The target is a DUF2750 domain-containing protein.

Target sequence: MKKALQITDGERYQYLIDKAVETKTVWLLKAIDGMFAMFEDDKGQEYLPIWPEKEFTKFYVQDDWEEYEAEEMKIYEFLNWMQELSDDKILIAAFPDENNKVIPIPPLEIRKHLELLLKN

Starting minibinder: SRYNFDFEMIIYPNGEVEVRVREDDEEEDEEEEEERLRYTLNIQRLLLNWLRKRSKDRGFFDEPVYARQRGNTITVYYDGRRYVFYRRRQ

Predicted starting complex, target first:
């Protein structure tokens, strides 16, 4: 089993951003055709998780998530989606780790970060 | 289009489905009503397929499934668990 990265939350976010720019993709978990798995905190806030690489999707394990399909999404498709998620008040969970630690970020904020780097 | 199709749905083990739309004061014409029916039937089909993957007896589940849509979020209650999905539009 590949070991998760042993880095800080800030380093996890930077790793995600760098990898997404390098590969021009992000990874999600698809539960049902056209429907992506999300989780919710104690206050009802909904999070859409994304990962930098396919193998890391398996470290965020819940009973029913083990059978979900990892889906690679092209970065420009992901960026185009961010407005809809923002309108729905959904946060991005950037690179959840095996301990379910979440780096929350607003969709339009991660979009700005990626667009700035993709310009070059 | 831009219609709001919030709903509640109960899918019974015998295949029967109850659908309740949210109450509002907005007038609904025939086109909107038809689109809403088509949409909820599609969601029902997707959830039935999802349930088949989860049942040990393929094509069979032994308790009602409650599903609710608010915005683009679908919440499903089944087997004492709560599942949250984002429905992505194409």
């Amino acid at each position: 089993m590949k070991k998760a990265l042993q880095i800080t939350d800030g380093e996890r976010y930077q790793y995600l951003i760098d990898k997404a720019v390098e590969t021009k993709t992000v990874w999600l978990l698809k539960a049902i055709d056209g429907m992506f798995a999300m989780f919710e905190d104690d206050k009802g806030q909904e999070y859409l998780p994304i990962w930098p690489e396919k193998e890391f999707t398996k470290f965020y394990v819940q009973d029913d998530w083990e059978e979900y399909e990892a889906e690679e999404m092209k970065i420009y498709e992901f960026l185009n989606w961010m407005q809809e998620l923002s309108d729905d008040k959904i946060l991005i969970a950037a690179f959840p780790d095996e301990n379910n630690k979440v780096i929350p970020i607003p969709p339009l904020e991660i979009r700005k970060h990626l667009e700035l780097l993709l310009k070059n | 289009s831009r219609y709001n199709f919030d709903f509640e749905m109960i899918i019974y083990p015998n295949g029967e489905v109850e659908v309740r739309v949210r109450e509002d004061d907005e007038e609904e014409d025939e086109e909107e009503e038809e689109e809403r029916l088509r949409y909820t039937l599609n969601i029902q089909r997707l959830l039935l397929n999802w349930l088949r993957k989860r049942s040990k007896d393929r094509g069979f589940f032994d308790e009602p499934v409650y599903a609710r849509q608010r915005g683009n979020t679908i919440t499903v209650y089944y087997d004492g668990r709560r599942y949250v999905f984002y429905r992505r539009r194409q």

Every structure here, and every gain, loss or tie, is a computational estimate rather than a measurement.

Q: In the binder's fifth strand, R81 forms a salt bridge with target D64, while Y86 nestles among target M38, W81, L85 and I90 and hydrogen-bonds to E84 and D88. What is the predicted effect of R81K plus Y86Q on binding?

A: Negative, so both are dropped. K81 keeps the bridge, but Q86 loses target E84. The missing aromatic ring is the likelier cause, though this design cannot separate the mutations.

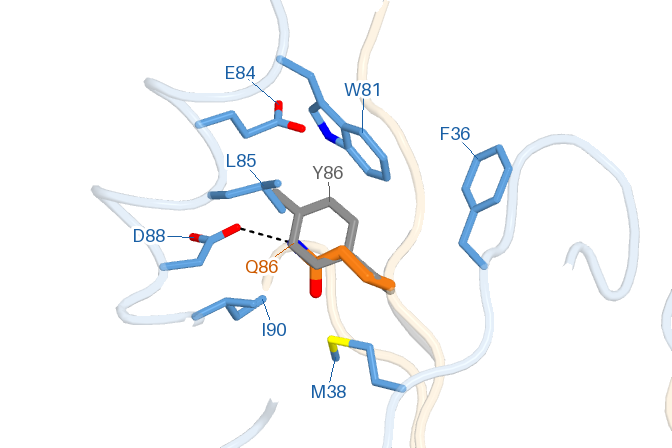
Y86Q near target M38, W81, E84 and D88, with the old side chain gray, the new one orange and target residues blue. The close-ups each come from a single predicted structure, whose polar contacts are dashed; the text follows the consensus of the predictions, so the two can differ.

Q: Binder L46, in the first helix, touches target I32 and M35, and fifth-strand R82 pairs with target E40. How does a design with L46E and R82K compare with the start?

A: It is predicted to bind about as well, and neither mutation is kept. E46 touches only I32, while K82 preserves the salt bridge. Both changes may be mild, or they may cancel.

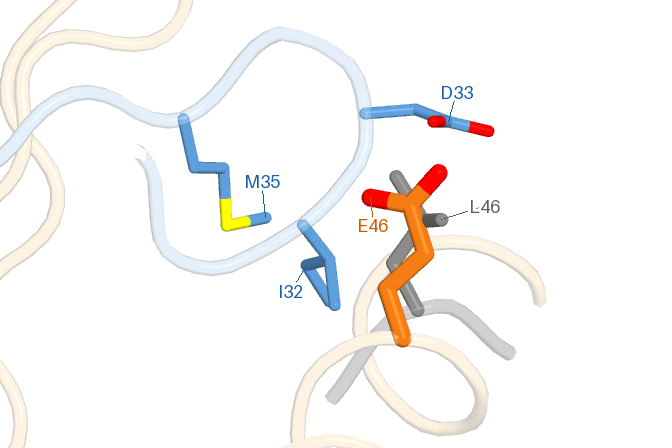
L46E beside target I32, D33 and M35.

Q: Fifth-strand Y83 rests on target D64. Binder R88, in the following loop, lies against target F36 and W81 and pairs with E77. Do Y83L and R88K loosen the binder's hold?

A: No, the modelled hold is about the same, and the start remains the best design so far. L83 only grazes target Y68, while K88 keeps its partners and adds target M73. Lysine plausibly stands in for arginine as another long, positive side chain.

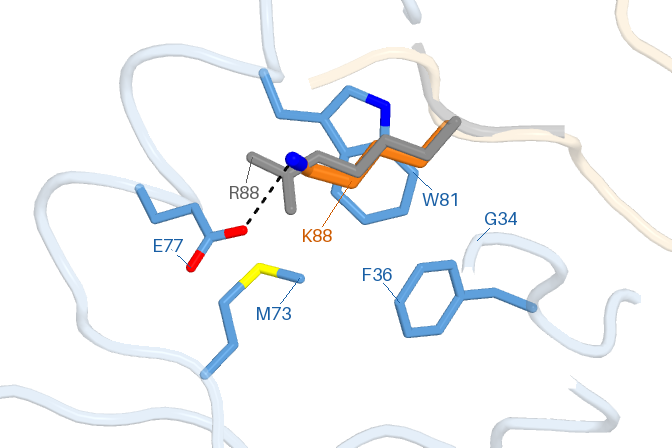
R88K among target F36, M73, E77 and W81.

Q: Binder V84, in the fifth strand, touches target M38 and shares a backbone hydrogen bond with it. Would V84L help or hurt?

A: It is predicted to help, making this the best design so far. Leucine keeps both interactions and also reaches target E40 and E46. Its extra carbon probably covers surface that valine leaves open.

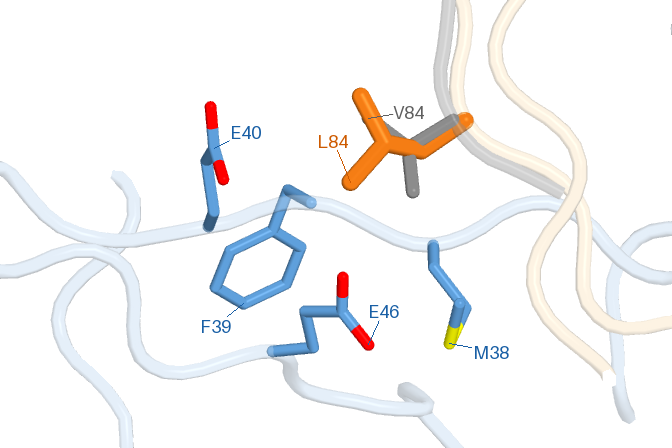
V84L with target M38, F39, E40 and E46.

Q: Binder L47, in the first helix, only brushes target I32. Does binding go down when L47Q joins V84L?

A: Yes, predicted binding falls sharply, and L47Q is discarded. Q47 makes no consistent target contact, and binder W50 and R54 lose contacts with target I32 and D64, respectively. Leucine's faint contact cannot explain so large a drop, so it may instead hold the helix in place within the binder.

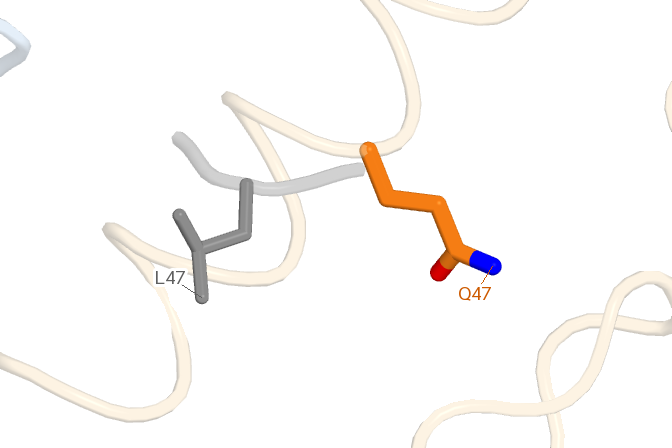
L47Q, with the old binder laid onto the new pose and no target residue near enough to draw.

Q: In the binder's fourth strand, T73 touches target M38 and E46 and hydrogen-bonds to the latter. What is the computed effect of T73N?

A: Negative, so threonine stays. Asparagine keeps the hydrogen bond but loses both packing contacts, suggesting that threonine's branched shape and methyl group matter too.

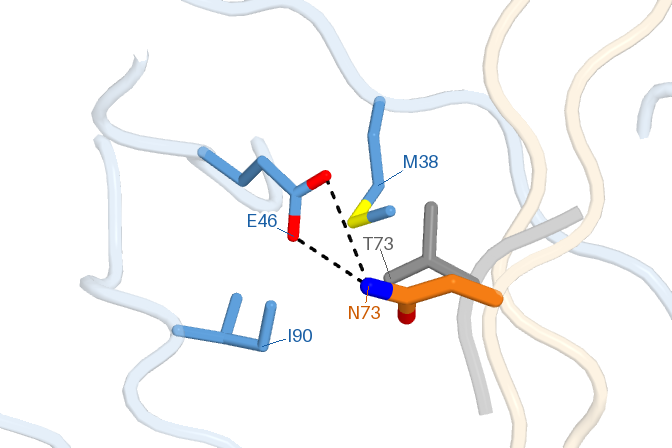
T73N near target M38, E46 and I90.

Q: Binder R88 stretches from its loop across target F36 and W81 to pair with E77. How does R88E compare with the best design so far?

A: It is expected to bind more weakly and is set aside. E88 keeps a backbone hydrogen bond to target G34 but loses W81 and the salt bridge. Nearby target E71 and E77 probably repel its negative charge.

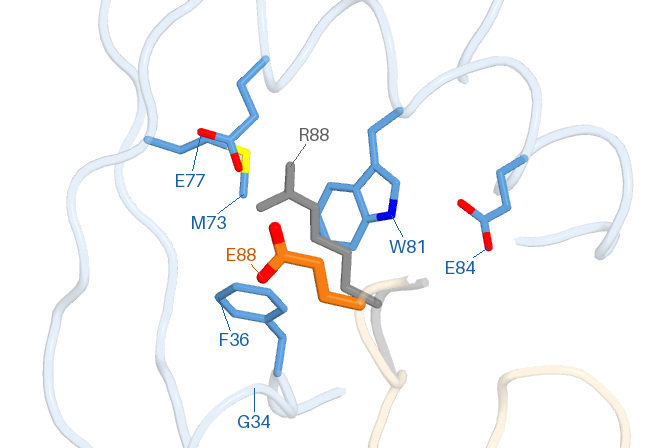
R88E with target G34, F36, E77 and W81.

Q: Fifth-strand R82 pairs with target E40, and binder loop residue R87 leans on target M35. Do R82K and R87K reduce the hold?

A: No, the predicted hold becomes firmer, and both join V84L in the best design so far. K82 now packs against E40 as well as pairing with it, K87 still meets M35, and binder L84 gains target F39. Slimmer side chains may fit better here, but neither mutation can take the credit alone.

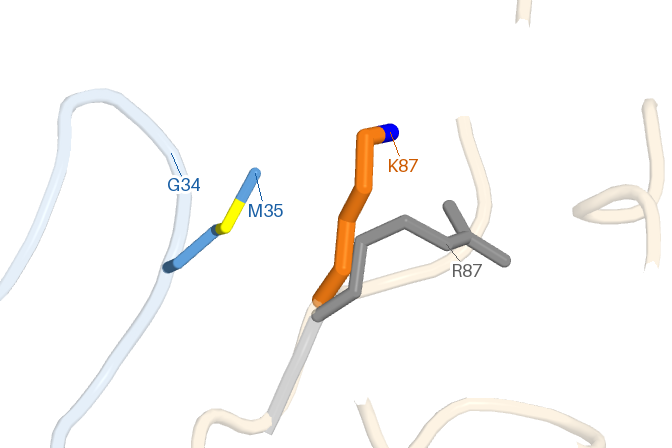
R87K beside target G34 and M35.

Q: Fourth-strand I74 touches target M35, and fifth-strand F85 covers target A31, I32 and M35. Would I74E with F85M help or hurt?

A: The pair is predicted to hurt and is not kept. E74 still meets M35, while M85 trades A31 and I32 for target F36 and Y68. A charge against this greasy patch, the lost ring, or both could be responsible.

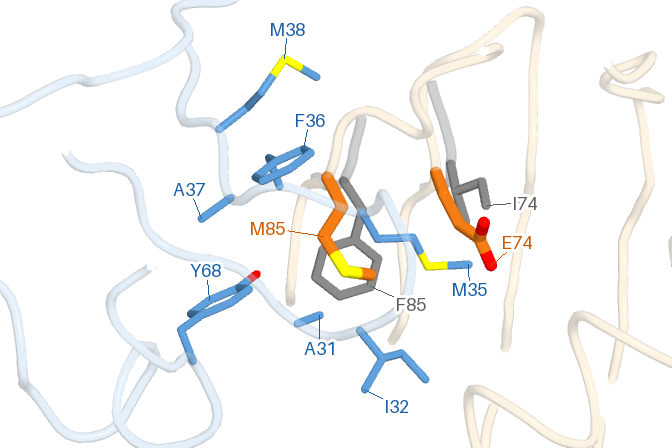
F85M and I74E near target A31, I32, M35, F36 and Y68.

Q: Fifth-strand Y86 sets its ring among hydrophobic target residues and hydrogen-bonds to target E84 and D88. After Y86R, does binding go down?

A: Yes, computed binding drops, so tyrosine stays. Arginine forms salt bridges with both acids and retains most of the packing, but binder N72 and T73 lose hydrogen bonds to target D88 and E46, respectively. As with glutamine, a flexible chain seems a poor replacement for a rigid ring.

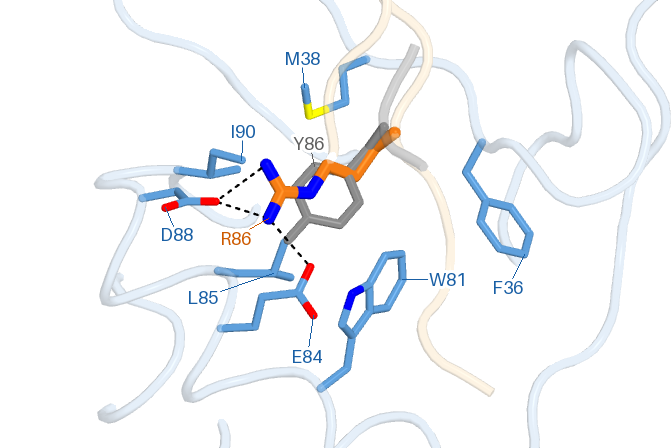
Y86R among target M38, W81, E84, L85 and D88.

Q: Fifth-strand R81 lies against target D64 in a salt bridge. What is the predicted effect of R81K alone?

A: Neutral, and arginine stays. Lysine makes the same contacts, so either positive side chain appears to serve. This also points to Y86Q as the cause of the earlier paired loss.

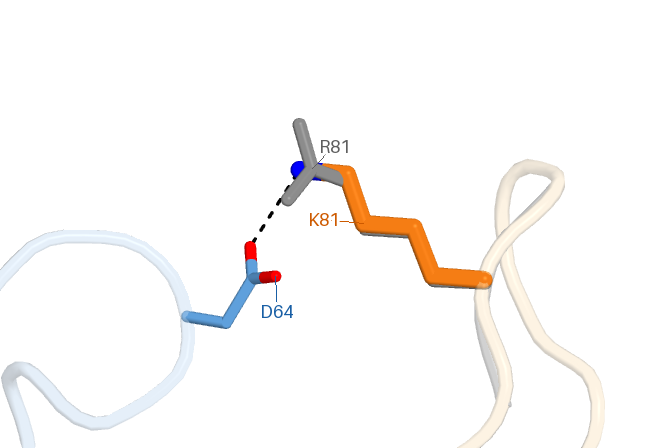
R81K beside target D64.

Q: Binder W50, in the first helix, rests on target I32. How does W50F compare with the best design so far?

A: It is modelled to bind more weakly and is dropped. Phenylalanine keeps I32 and adds target A31 and Y68, though binder K82 no longer packs against target E40. The contacts do not clearly explain the loss. Perhaps tryptophan's larger ring supports the helix better.

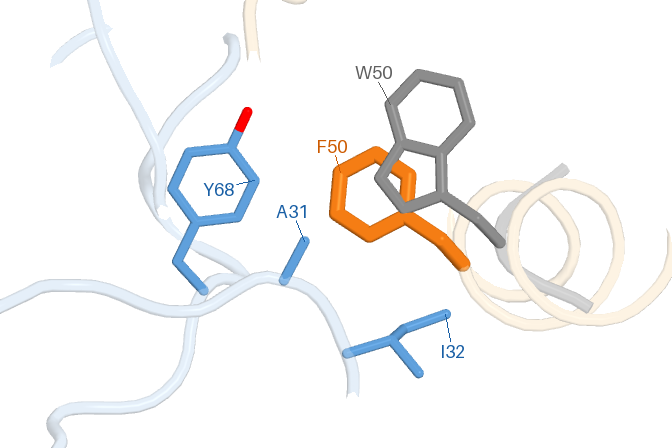
W50F with target A31, I32 and Y68.

Q: Binder loop residue R88 still meets target F36, E77 and W81. Does R88K by itself weaken the hold?

A: No, the expected hold is essentially unaffected, and the mutation is not adopted. Lysine keeps the E77 bridge and adds target M73 and a backbone hydrogen bond to G34. Preserving charge and reach seems to matter more than these extras.

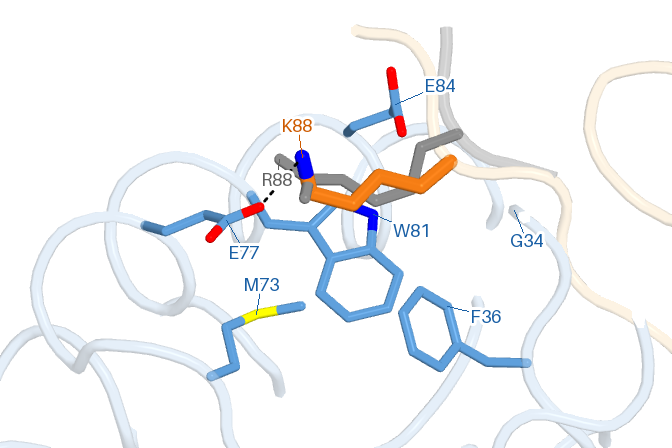
R88K near target G34, F36, M73, E77 and W81.

Q: Binder I74 presses on target M35 from the fourth strand. Would I74T help or hurt?

A: It is predicted to hurt, so isoleucine stays. Threonine scarcely reaches M35, binder K87 loses it, and binder F85 loses target I32. A larger hydrophobic side chain appears to suit this spot, which also fits the design containing I74E.

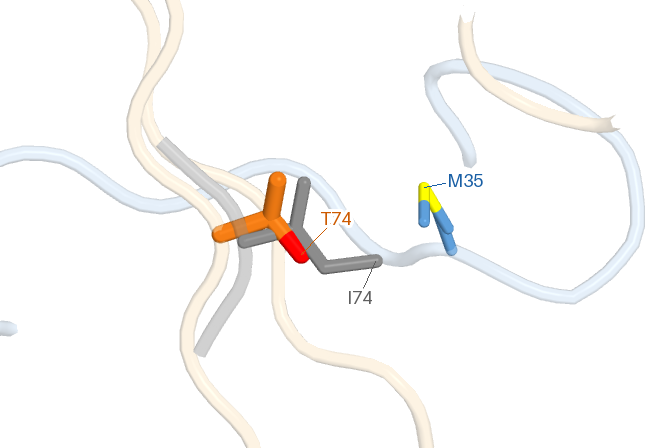
I74T beside target M35.

Q: In the binder's last loop, R88 both packs against target F36 and W81 and pairs with E77. Does binding fall after R88I?

A: Yes, predicted binding falls, and arginine is retained. Isoleucine touches target G34 and both aromatic residues but loses E77. Together with the lysine and glutamate results, this suggests the position needs a positive charge.

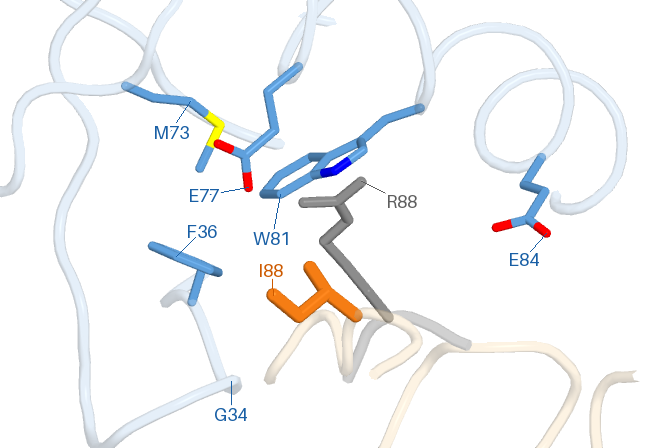
R88I among target G34, F36, E77 and W81.

Q: Binder E27 sits in a loop with no lasting target contact, while fifth-strand R81 pairs with target D64. How does E27I plus R81K compare with the best design so far?

A: It is predicted to bind about equally, and neither mutation is kept. I27 finds no steady partner and K81 preserves the bridge, so the interface probably changes little.

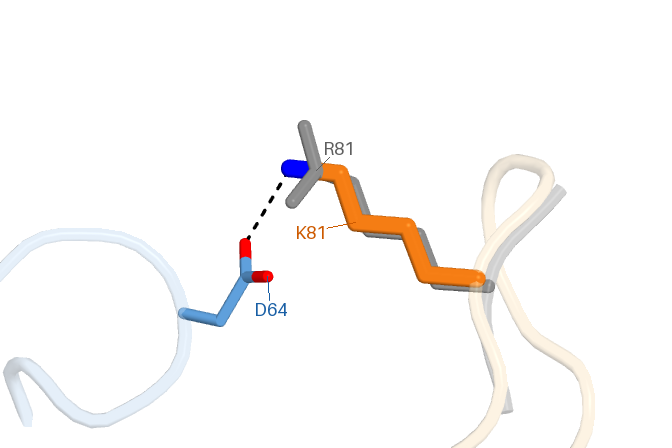
R81K next to target D64.

The best design overall carries V84L, R82K and R87K, and is predicted to bind far better than the start.

Final sequence: SRYNFDFEMIIYPNGEVEVRVREDDEEEDEEEEEERLRYTLNIQRLLLNWLRKRSKDRGFFDEPVYARQRGNTITVYYDGRKYLFYKRRQ

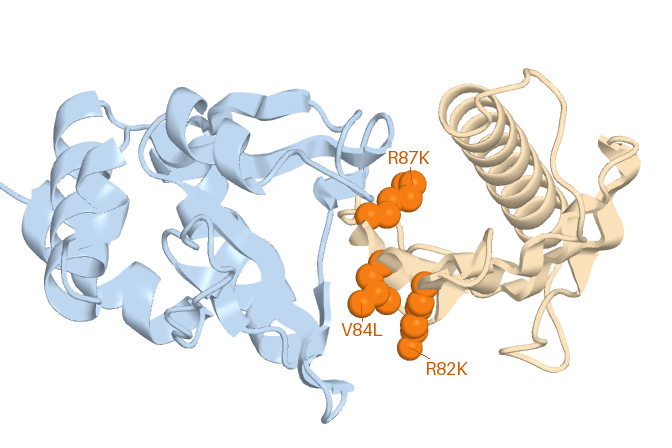
The final complex, with the target pale blue, the binder pale orange and side chains that differ from the start as orange spheres.

The predictions favor a binder strand that pairs its backbone with target F36 and M38. On that strand they prefer leucine to valine at 84 for its reach, and tyrosine at 86, which combines ring packing with hydrogen bonds to target E84 and D88. Binder W50, I74 and F85 cover the hydrophobic patch around target I32 and M35, while binder T73 supplies both packing and a hydrogen bond.

Around this core, the predictions favor positive side chains at binder positions 81, 82 and 88, facing target D64, E40 and E77. Arginine or lysine serves at 81 and 88, and lysines at 82 and 87 do better as a pair. They argue against an acidic or short hydrophobic residue at 88, losing the ring at 86, a smaller ring at 50, asparagine at 73, a polar residue at 74, and above all glutamine in place of binder L47, even though that leucine hardly meets the target.